The target was the YbhB/YbcL family Raf kinase inhibitor-like protein from Propionibacteriaceae.

Target sequence: MRDPYEGIPAPAKLNVTSKDFEDGAPLPVDTTASEGGKNISPQLSWSDVPKGTKVFYVHCYDPDAPTPSGYWHWSLVNIPAYVNSLDRDAAKNPPAGAITLRNDNGQREYMGAAPPVGHGPHRYFFTVYALDAPLDINENTTATTAAFLARMHTLARGSVVGTWENK

Starting minibinder: GFYMTPADRREHEELERQYDELDRKFEAIMDDPDSSGEELQKLKREMDDWEYQASAFKRRLGPF

Modelled complex:
Amino acid sequence: MRDPYEGIPAPAKLNVTSKDFEDGAPLPVDTTASEGGKNISPQLSWSDVPKGTKVFYVHCYDPDAPTPSGYWHWSLVNIPAYVNSLDRDAAKNPPAGAITLRNDNGQREYMGAAPPVGHGPHRYFFTVYALDAPLDINENTTATTAAFLARMHTLARGSVVGTWENK
Amino acid sequence: GFYMTPADRREHEELERQYDELDRKFEAIMDDPDSSGEELQKLKREMDDWEYQASAFKRRLGPF
Repeated sequence: MRDPYEGIPAPAKLNVTSKDFEDGAPLPVDTTASEGGKNISPQLSWSDVPKGTKVFYVHCYDPDAPTPSGYWHWSLVNIPAYVNSLDRDAAKNPPAGAITLRNDNGQREYMGAAPPVGHGPHRYFFTVYALDAPLDINENTTATTAAFLARMHTLARGSVVGTWENK
Repeated sequence: GFYMTPADRREHEELERQYDELDRKFEAIMDDPDSSGEELQKLKREMDDWEYQASAFKRRLGPF
């Protein structure tokens, strides 16, 4: 199993959980863009936040998509430091000050899991970064650029991982 | 089923090579205490340009 964050060091670990699924378990159908899905971003909580944290960065990333850089489902940048959770469906009304970047479907929103039929299960990493400074980005910055820039500012990082398969 | 034509595989390989070069440039900036803000801004533009091209490829193959 490949770890998409191998070689991307983080000094400390955030504890990231969801009320909607257990780490390593199948995603709830409502969080998917597959049959019966509703594109609802899952609830996320995080803790063990380092001193010096100024903002958080959250993304949903599929490393199993057969592209050179996977598939970015959601990128929410510069979440204020007083925020330690996102309610279910928070993508539709993100925290004040946070910026949603374009996902790989071309919209500034959360898009749920939609792996190709017969491709097998994909992993969807809901990753939270605690950053020592806001990322120098705007709404037109790409998800790949934001992920690169986050590496310069990471105090801690953690993930909760869900799976989905369309048989 | 999912299928990549020979042309798709060639495009994937070229985009991957370019991504690996961006990653190497970024690591060099992070490892060099004397690197400038201008170097980072140039790399940010290169990363965005790369993703613009990669997005067309991903939309043709996806969603995922």

All structures and effects described here were computed from predicted models of the binding interface, not measured.

## Variant 1: position 23

Changing the binder's Asp23 to Glu, in helix 1, is expected to hurt badly. The aspartate had rested against target Phe148 and formed a salt bridge with target Arg151. Glutamate kept the charge and added only a methylene, yet the variant could not be placed reliably on the target, leaving no contacts to explain the loss. The starting design remained the incumbent.

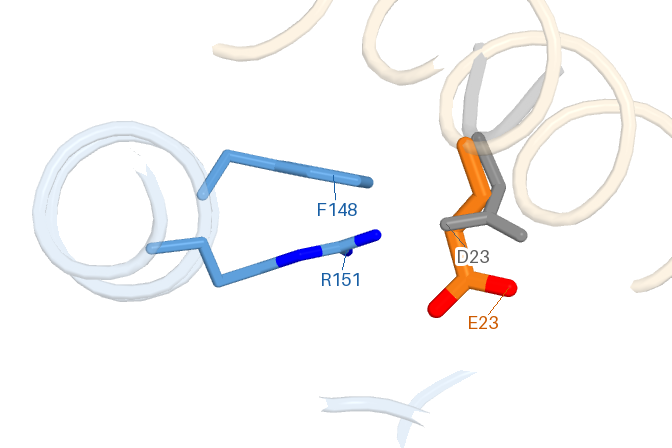
Asp23 to Glu overlaid on the incumbent's pose, with the old side chain gray, the new one orange, and target Phe148 and Arg151 blue. Throughout, dashed lines are the polar contacts of just the one model drawn; the text follows the consensus of the predictions, so the two can differ.

## Variant 2: position 19

Tyr19 to His, also in helix 1, is expected to hurt severely. The tyrosine had lain against target Ser69 and Phe148, whereas the histidine variant had no dependable binding mode. A smaller, more polar ring may have covered that surface less well.

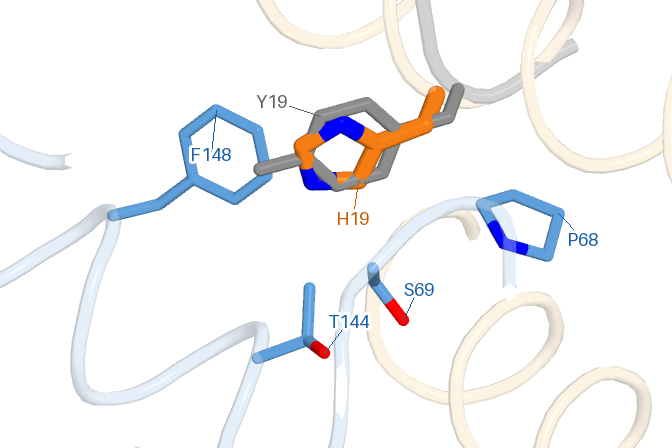
Tyr19 to His on the incumbent's pose, near target Pro68, Ser69, Thr144 and Phe148.

## Variant 3: position 45

In helix 2, Arg45 to Glu is expected to hurt greatly. The arginine had made no consistent contact with the target, yet reversing its charge left the binder's placement uncertain. Direct contacts did not account for this result.

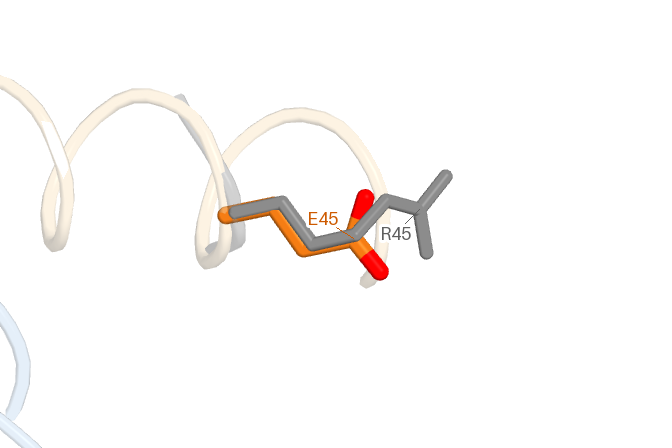
Arg45 to Glu on the incumbent's pose, with no target residue close enough to draw.

## Variant 4: position 51

Glu51 to Asn, in helix 2, is expected to make little difference. The glutamate had touched target Thr142 and hydrogen-bonded to Thr144, but sat near the like charge of target Asp104. Neutral asparagine bonded to both threonines. Meanwhile, binder Asp48 lost some contact with Thr142, and binder Phe64 left target His122, perhaps cancelling any benefit. The substitution was not kept.

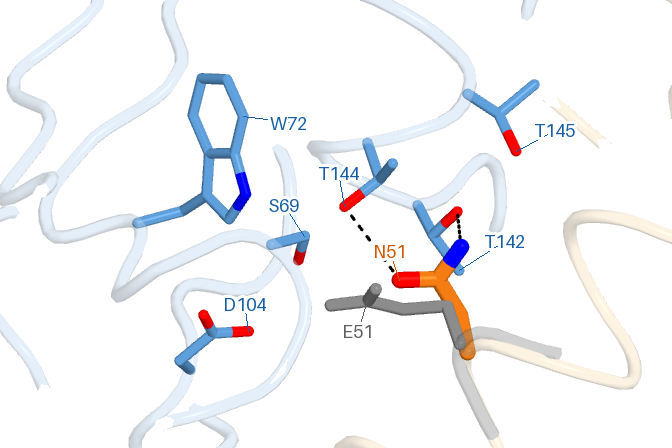
Glu51 to Asn among target Asp104, Thr142, Thr144 and Thr145.

## Variant 5: positions 47 and 51

Together, Met47 to Asp and Glu51 to Thr are expected to hurt substantially. No trustworthy complex emerged with these helix 2 substitutions. The methionine had packed against target Thr145 and Phe148, where burying a carboxylate would probably be costly, although neither substitution was tested alone.

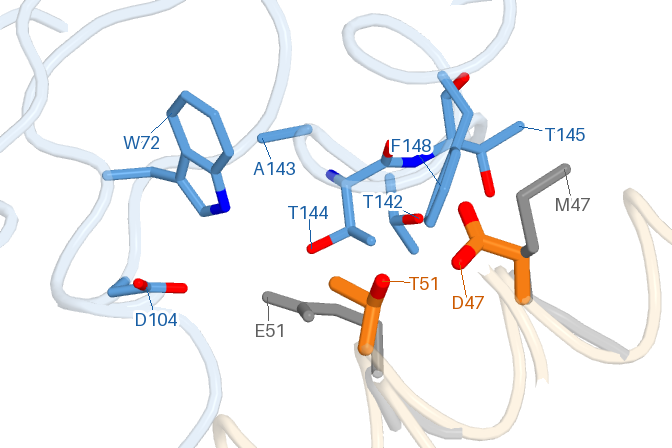
Met47 to Asp and Glu51 to Thr on the incumbent's pose, near target Asp104, Thr142, Thr145 and Phe148.

## Variant 6: position 64

At the binder's C-terminus, Phe64 to His is expected to hurt. The phenyl ring had nestled among target Ala65, Pro66, Tyr71, Pro116 and His122. Histidine retained the backbone hydrogen bonds to target Ala114 and Tyr124 and added one to His73, but lost the packing against Pro66 and His122. This largely nonpolar pocket seemed to prefer the more hydrophobic ring.

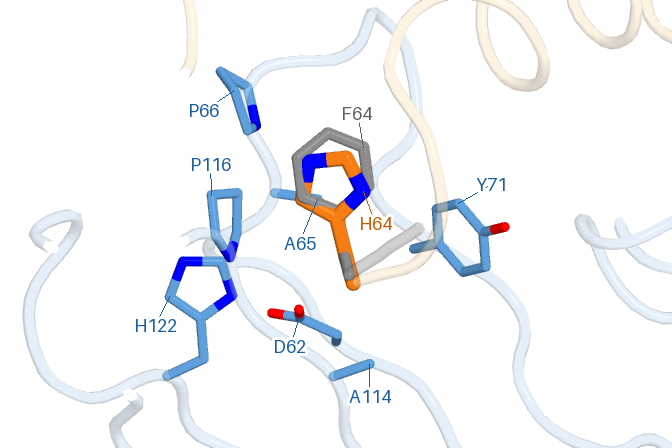
Phe64 to His among target Ala65, Pro66, Tyr71, Pro116 and His122.

## Variant 7: position 40

Leu40 to Tyr, in helix 2, is expected to hurt considerably. Leucine had met target Leu149 and Met152 in a hydrophobic contact, and with tyrosine the binder found no convincing position. The long, rigid ring and its hydroxyl may have fitted this patch poorly.

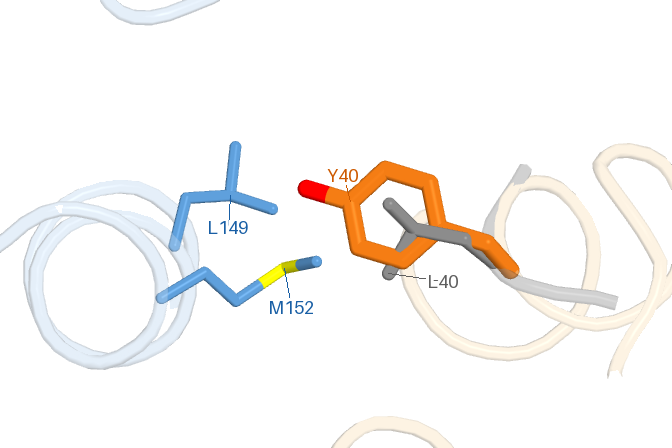
Leu40 to Tyr on the incumbent's pose, beside target Leu149 and Met152.

## Variant 8: positions 22 and 44

Combining Leu22 to Phe in helix 1 with Lys44 to Arg in helix 2 is expected to hurt badly. The leucine had only grazed target Phe148, while the lysine had bonded to both the side chain and backbone of target Asp136 and lain along Thr145 and Leu149. Extra bulk at either site could have interfered, but the modelled complex was too uncertain to tell.

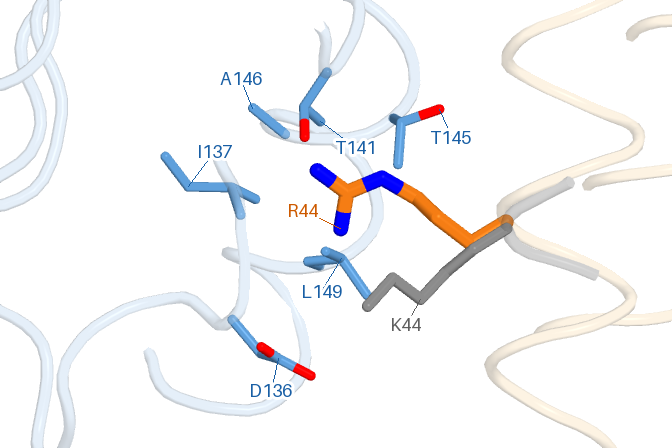
Lys44 to Arg on the incumbent's pose, near target Asp136, Thr145 and Leu149.

## Variant 9: positions 23 and 44

Asp23 to Glu with Lys44 to Ser is expected to hurt severely. The binder had no reliable placement. Serine, short and neutral, could not have replaced the salt bridge to target Asp136, but Glu23 alone had already produced a large loss, so the serine's share was unknown. The starting design was still the incumbent.

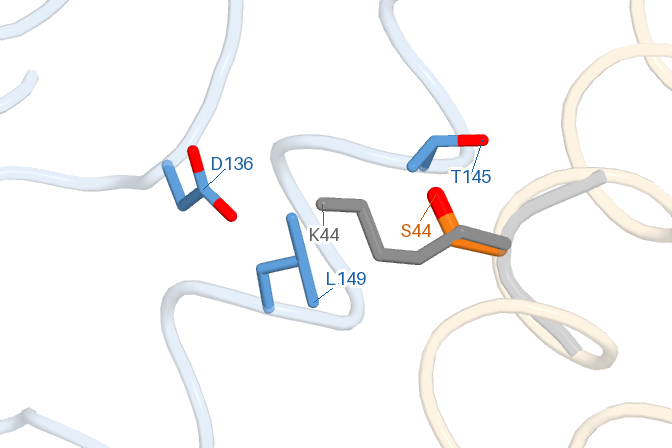
Lys44 to Ser on the incumbent's pose, with target Asp136, Thr145 and Leu149.

## Variant 10: position 47

Met47 to Ile is expected to help. Isoleucine preserved the packing against target Thr145 and Phe148 and also reached Thr144, although binder Phe57 lost contact with target Pro68. Its branched, less flexible side chain plausibly fitted this face of the target helix more snugly. This variant became the incumbent, and Ile47 was carried forward.

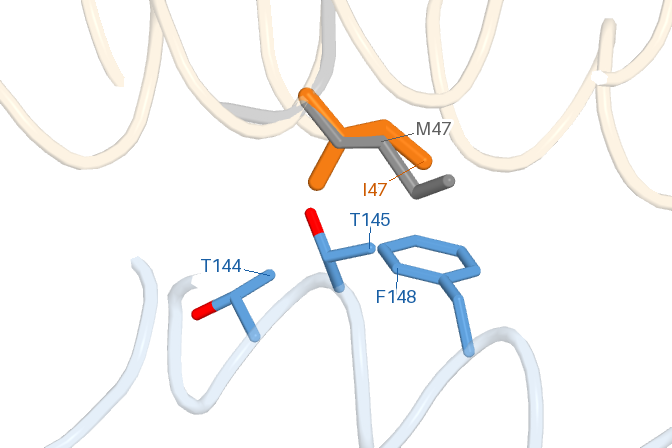
Met47 to Ile against target Thr144, Thr145 and Phe148.

## Variant 11: position 64

The substitution Phe64 to Ile is expected to hurt greatly. Isoleucine touched target Ala65, Thr67 and Tyr71, but gave up Pro66, Pro116 and His122, along with the backbone hydrogen bonds to Ala114 and Tyr124. Neighbouring binder Pro63 also lost target Met111. Since histidine had kept those bonds, a flat ring may be what seats the tail so that its backbone can pair with the target.

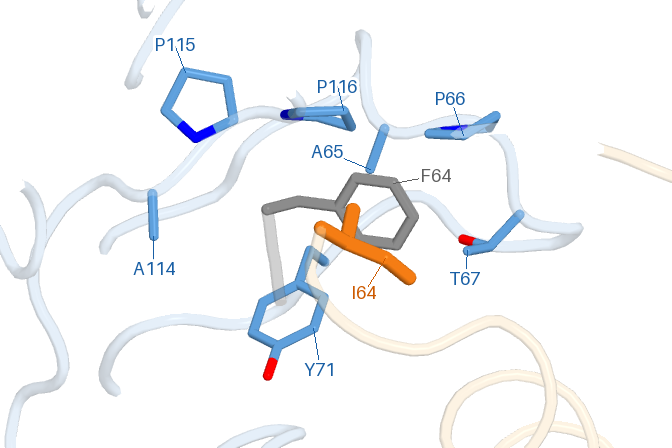
Phe64 to Ile among target Ala65, Pro66, Thr67, Tyr71, Ala114 and Pro116.

## Variant 12: position 16

Glu16 to Leu, in helix 1, is expected neither to help nor to hurt appreciably. Both side chains leaned on target Pro68, suggesting that this contact did not need the charge. Binder Phe57 regained Pro68, while binder Lys58 lost a hydrogen bond to the backbone of target Gly70. The incumbent kept Glu16.

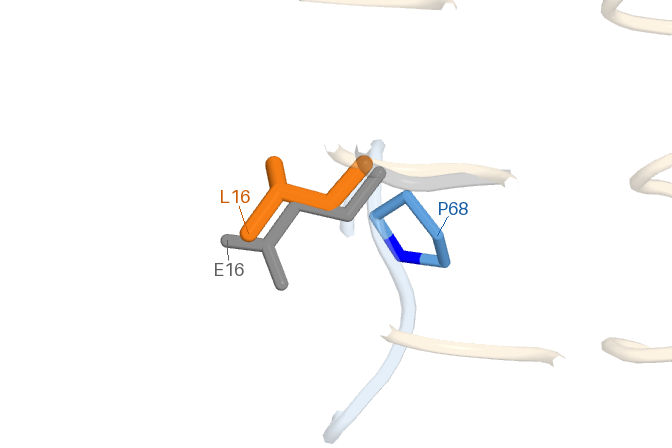
Glu16 to Leu beside target Pro68.

## Variant 13: position 58

Near the end of helix 2, Lys58 to Met is expected to hurt substantially. Lysine had formed a salt bridge with target Asp104 and hydrogen bonds to Ser69 and the Gly70 backbone. Methionine still packed against target Thr67, Tyr71 and Asp104 but made none of those polar links. The charged amino group therefore appeared important, and new hydrogen bonds from binder His12 and Ser55 did not compensate.

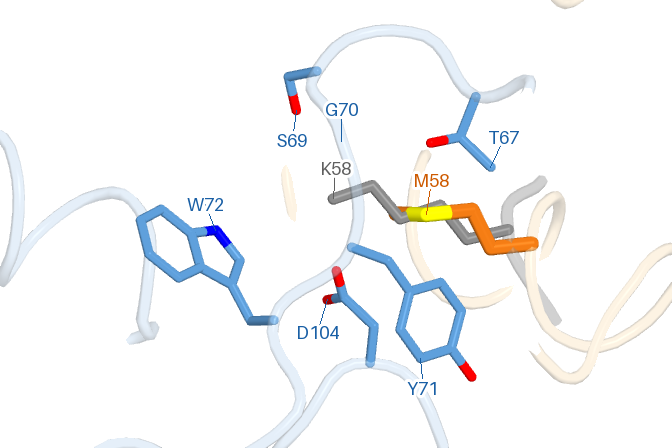
Lys58 to Met among target Thr67, Ser69, Gly70, Tyr71 and Asp104.

## Variant 14: positions 27 and 51

Glu27 to Ala in helix 1, paired with Glu51 to Phe, is expected to hurt considerably. No credible binding mode was predicted. Alanine removed a salt-bridge partner of target Arg151, while phenylalanine brought a large ring to the polar site by target Asp104, Thr142 and Thr144. Either or both could have been responsible.

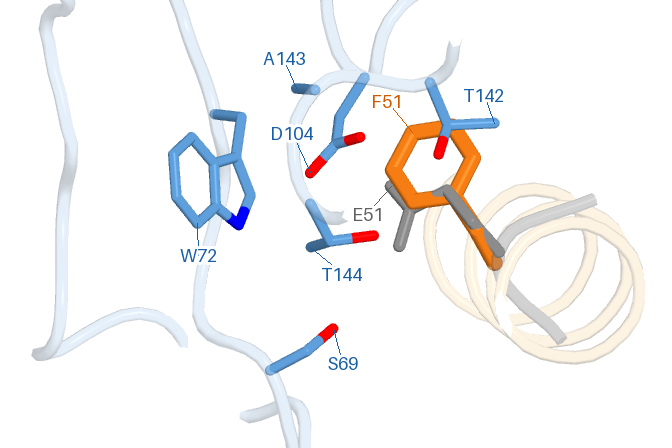
Glu51 to Phe near target Trp72, Asp104, Thr142 and Thr144.

## Variant 15: position 15

Leu15 to Tyr, in helix 1, is expected to leave binding about the same. Tyrosine rested on target Pro68, as leucine had. Nearby, binder Glu16 and Tyr19 gained contacts with target Ser69 as binder Lys58 lost its own, which looked more like an exchange than a net gain. The incumbent retained Leu15.

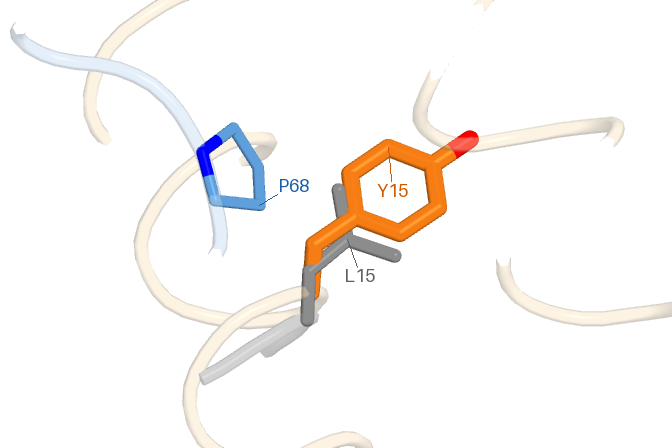
Leu15 to Tyr beside target Pro68.

## Variant 16: positions 26 and 51

Made together, Phe26 to His and Glu51 to Asp are expected to hurt badly. In helix 1, Phe26 had covered target Phe148, Arg151 and Met152. Histidine added a hydrogen bond to the Phe148 backbone but lost Met152, and binder Glu27 lost its salt bridge to Arg151. Asp51 kept the glutamate's contacts, including its proximity to the negative target Asp104. The contact changes pointed toward position 26, but no variant isolated it.

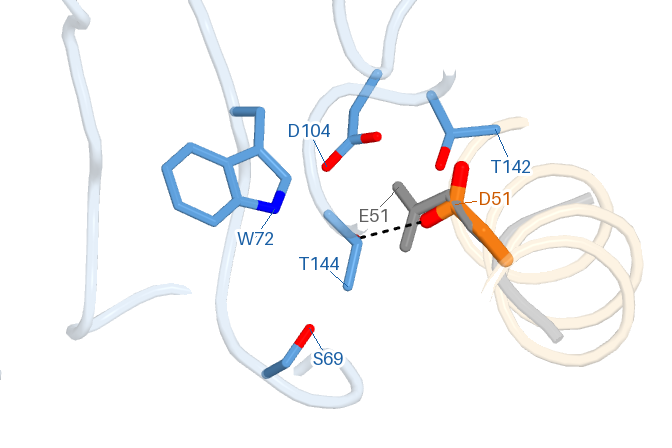
Glu51 to Asp near target Asp104, Thr142 and Thr144.

## Variant 17: positions 23 and 51

Asp23 to Glu combined with Glu51 to Ala is expected to help. Glu23 maintained the packing against target Phe148 and the salt bridge to Arg151. Ala51 touched only target Thr142, giving up the hydrogen bond to Thr144 but removing the like charge beside Asp104. Binder Ser55 now bonded to Asp104 and binder Trp50 reached Thr144, while target Ser69 exchanged binder Trp50 and Lys58 for Tyr19.

Relief of charge repulsion may have contributed, although neutral Asn51 had brought no gain. Glu23 alone had been strongly unfavorable in the starting design, which also lacked Ile47, so neither substitution could be credited separately. Both were carried into the new incumbent.

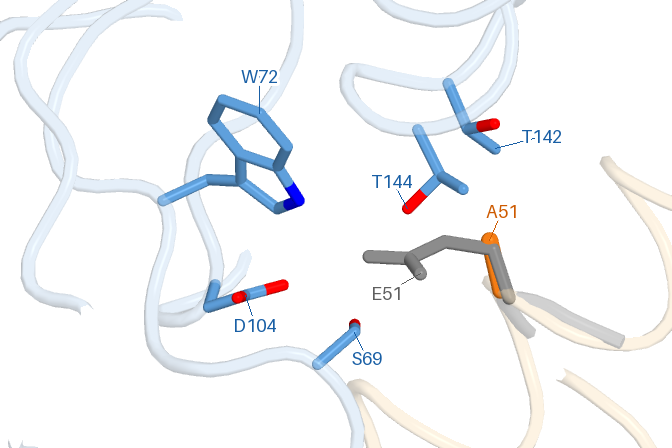
Glu51 to Ala near target Ser69, Asp104, Thr142 and Thr144.

## Variant 18: positions 2 and 19

Phe2 to Lys with Tyr19 to Trp is expected to hurt severely. In the binder's N-terminal loop, Phe2 had lain against target Pro66 and Pro116, whereas lysine made no lasting contact. Trp19 kept target Ser69 and Phe148 and added Thr144. Losing the ring against the prolines was a plausible cause, though a cost from the bulkier tryptophan could not be excluded. Neither substitution was kept.

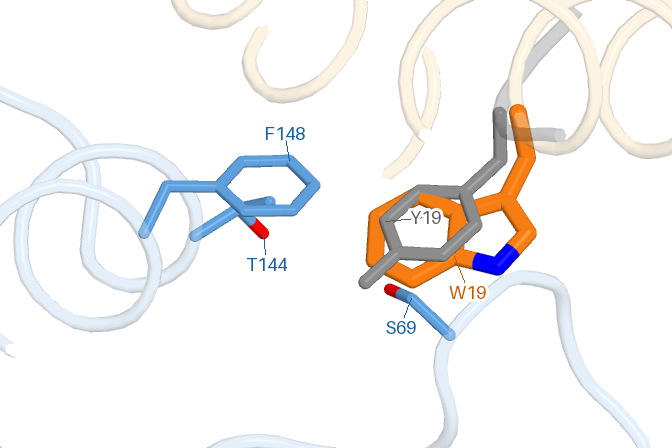
Tyr19 to Trp beside target Ser69, Thr144 and Phe148.

## The resulting design

Variant 17 was the best design overall. It carried Asp23 to Glu, Met47 to Ile and Glu51 to Ala, which together are expected to help greatly relative to the start, and its interface was predicted with confidence.

Final sequence: GFYMTPADRREHEELERQYDELERKFEAIMDDPDSSGEELQKLKREIDDWAYQASAFKRRLGPF

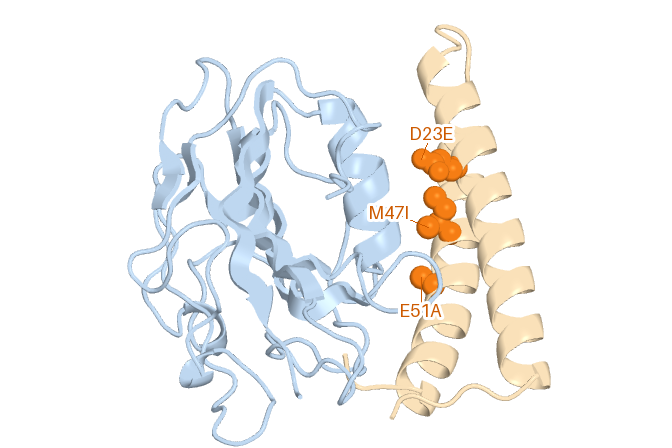
The whole final complex, with the target pale blue, the binder pale orange, and the substituted Glu23, Ile47 and Ala51 side chains as orange spheres.

## What this target wants from a binder

Along the target helix bearing Thr144, Thr145, Phe148 and Met152, the predictions favored close hydrophobic cover from binder Tyr19, Phe26, Met30, Leu40 and Ile47. Isoleucine at 47 was the only single substitution expected to help, while histidine at 19 and tyrosine at 40 were strongly disfavored.

At the target's proline-rich loops, the predictions favored aromatic rings on the binder's ends. Phe64 filled the pocket around target Pro66, Tyr71 and Pro116 while its backbone bonded to Ala114 and Tyr124, and neither histidine nor isoleucine matched it. Support for binder Phe2 came only from a paired substitution. Binder positions 15 and 16, against target Pro68, tolerated the replacements tried.

The favored design also matched charges, with binder Lys58 at target Asp104, Lys44 at target Asp136, and acids at 23 and 27 facing target Arg151. Of these charges, only that of Lys58 was removed on its own, at a large predicted cost. At binder position 51, the predictions favored small, neutral alanine in the company of Glu23 and Ile47. They argued against making the Glu23 substitution alone in the starting design, and against reversing the charge of binder Arg45, even though that residue made no steady contact with the target.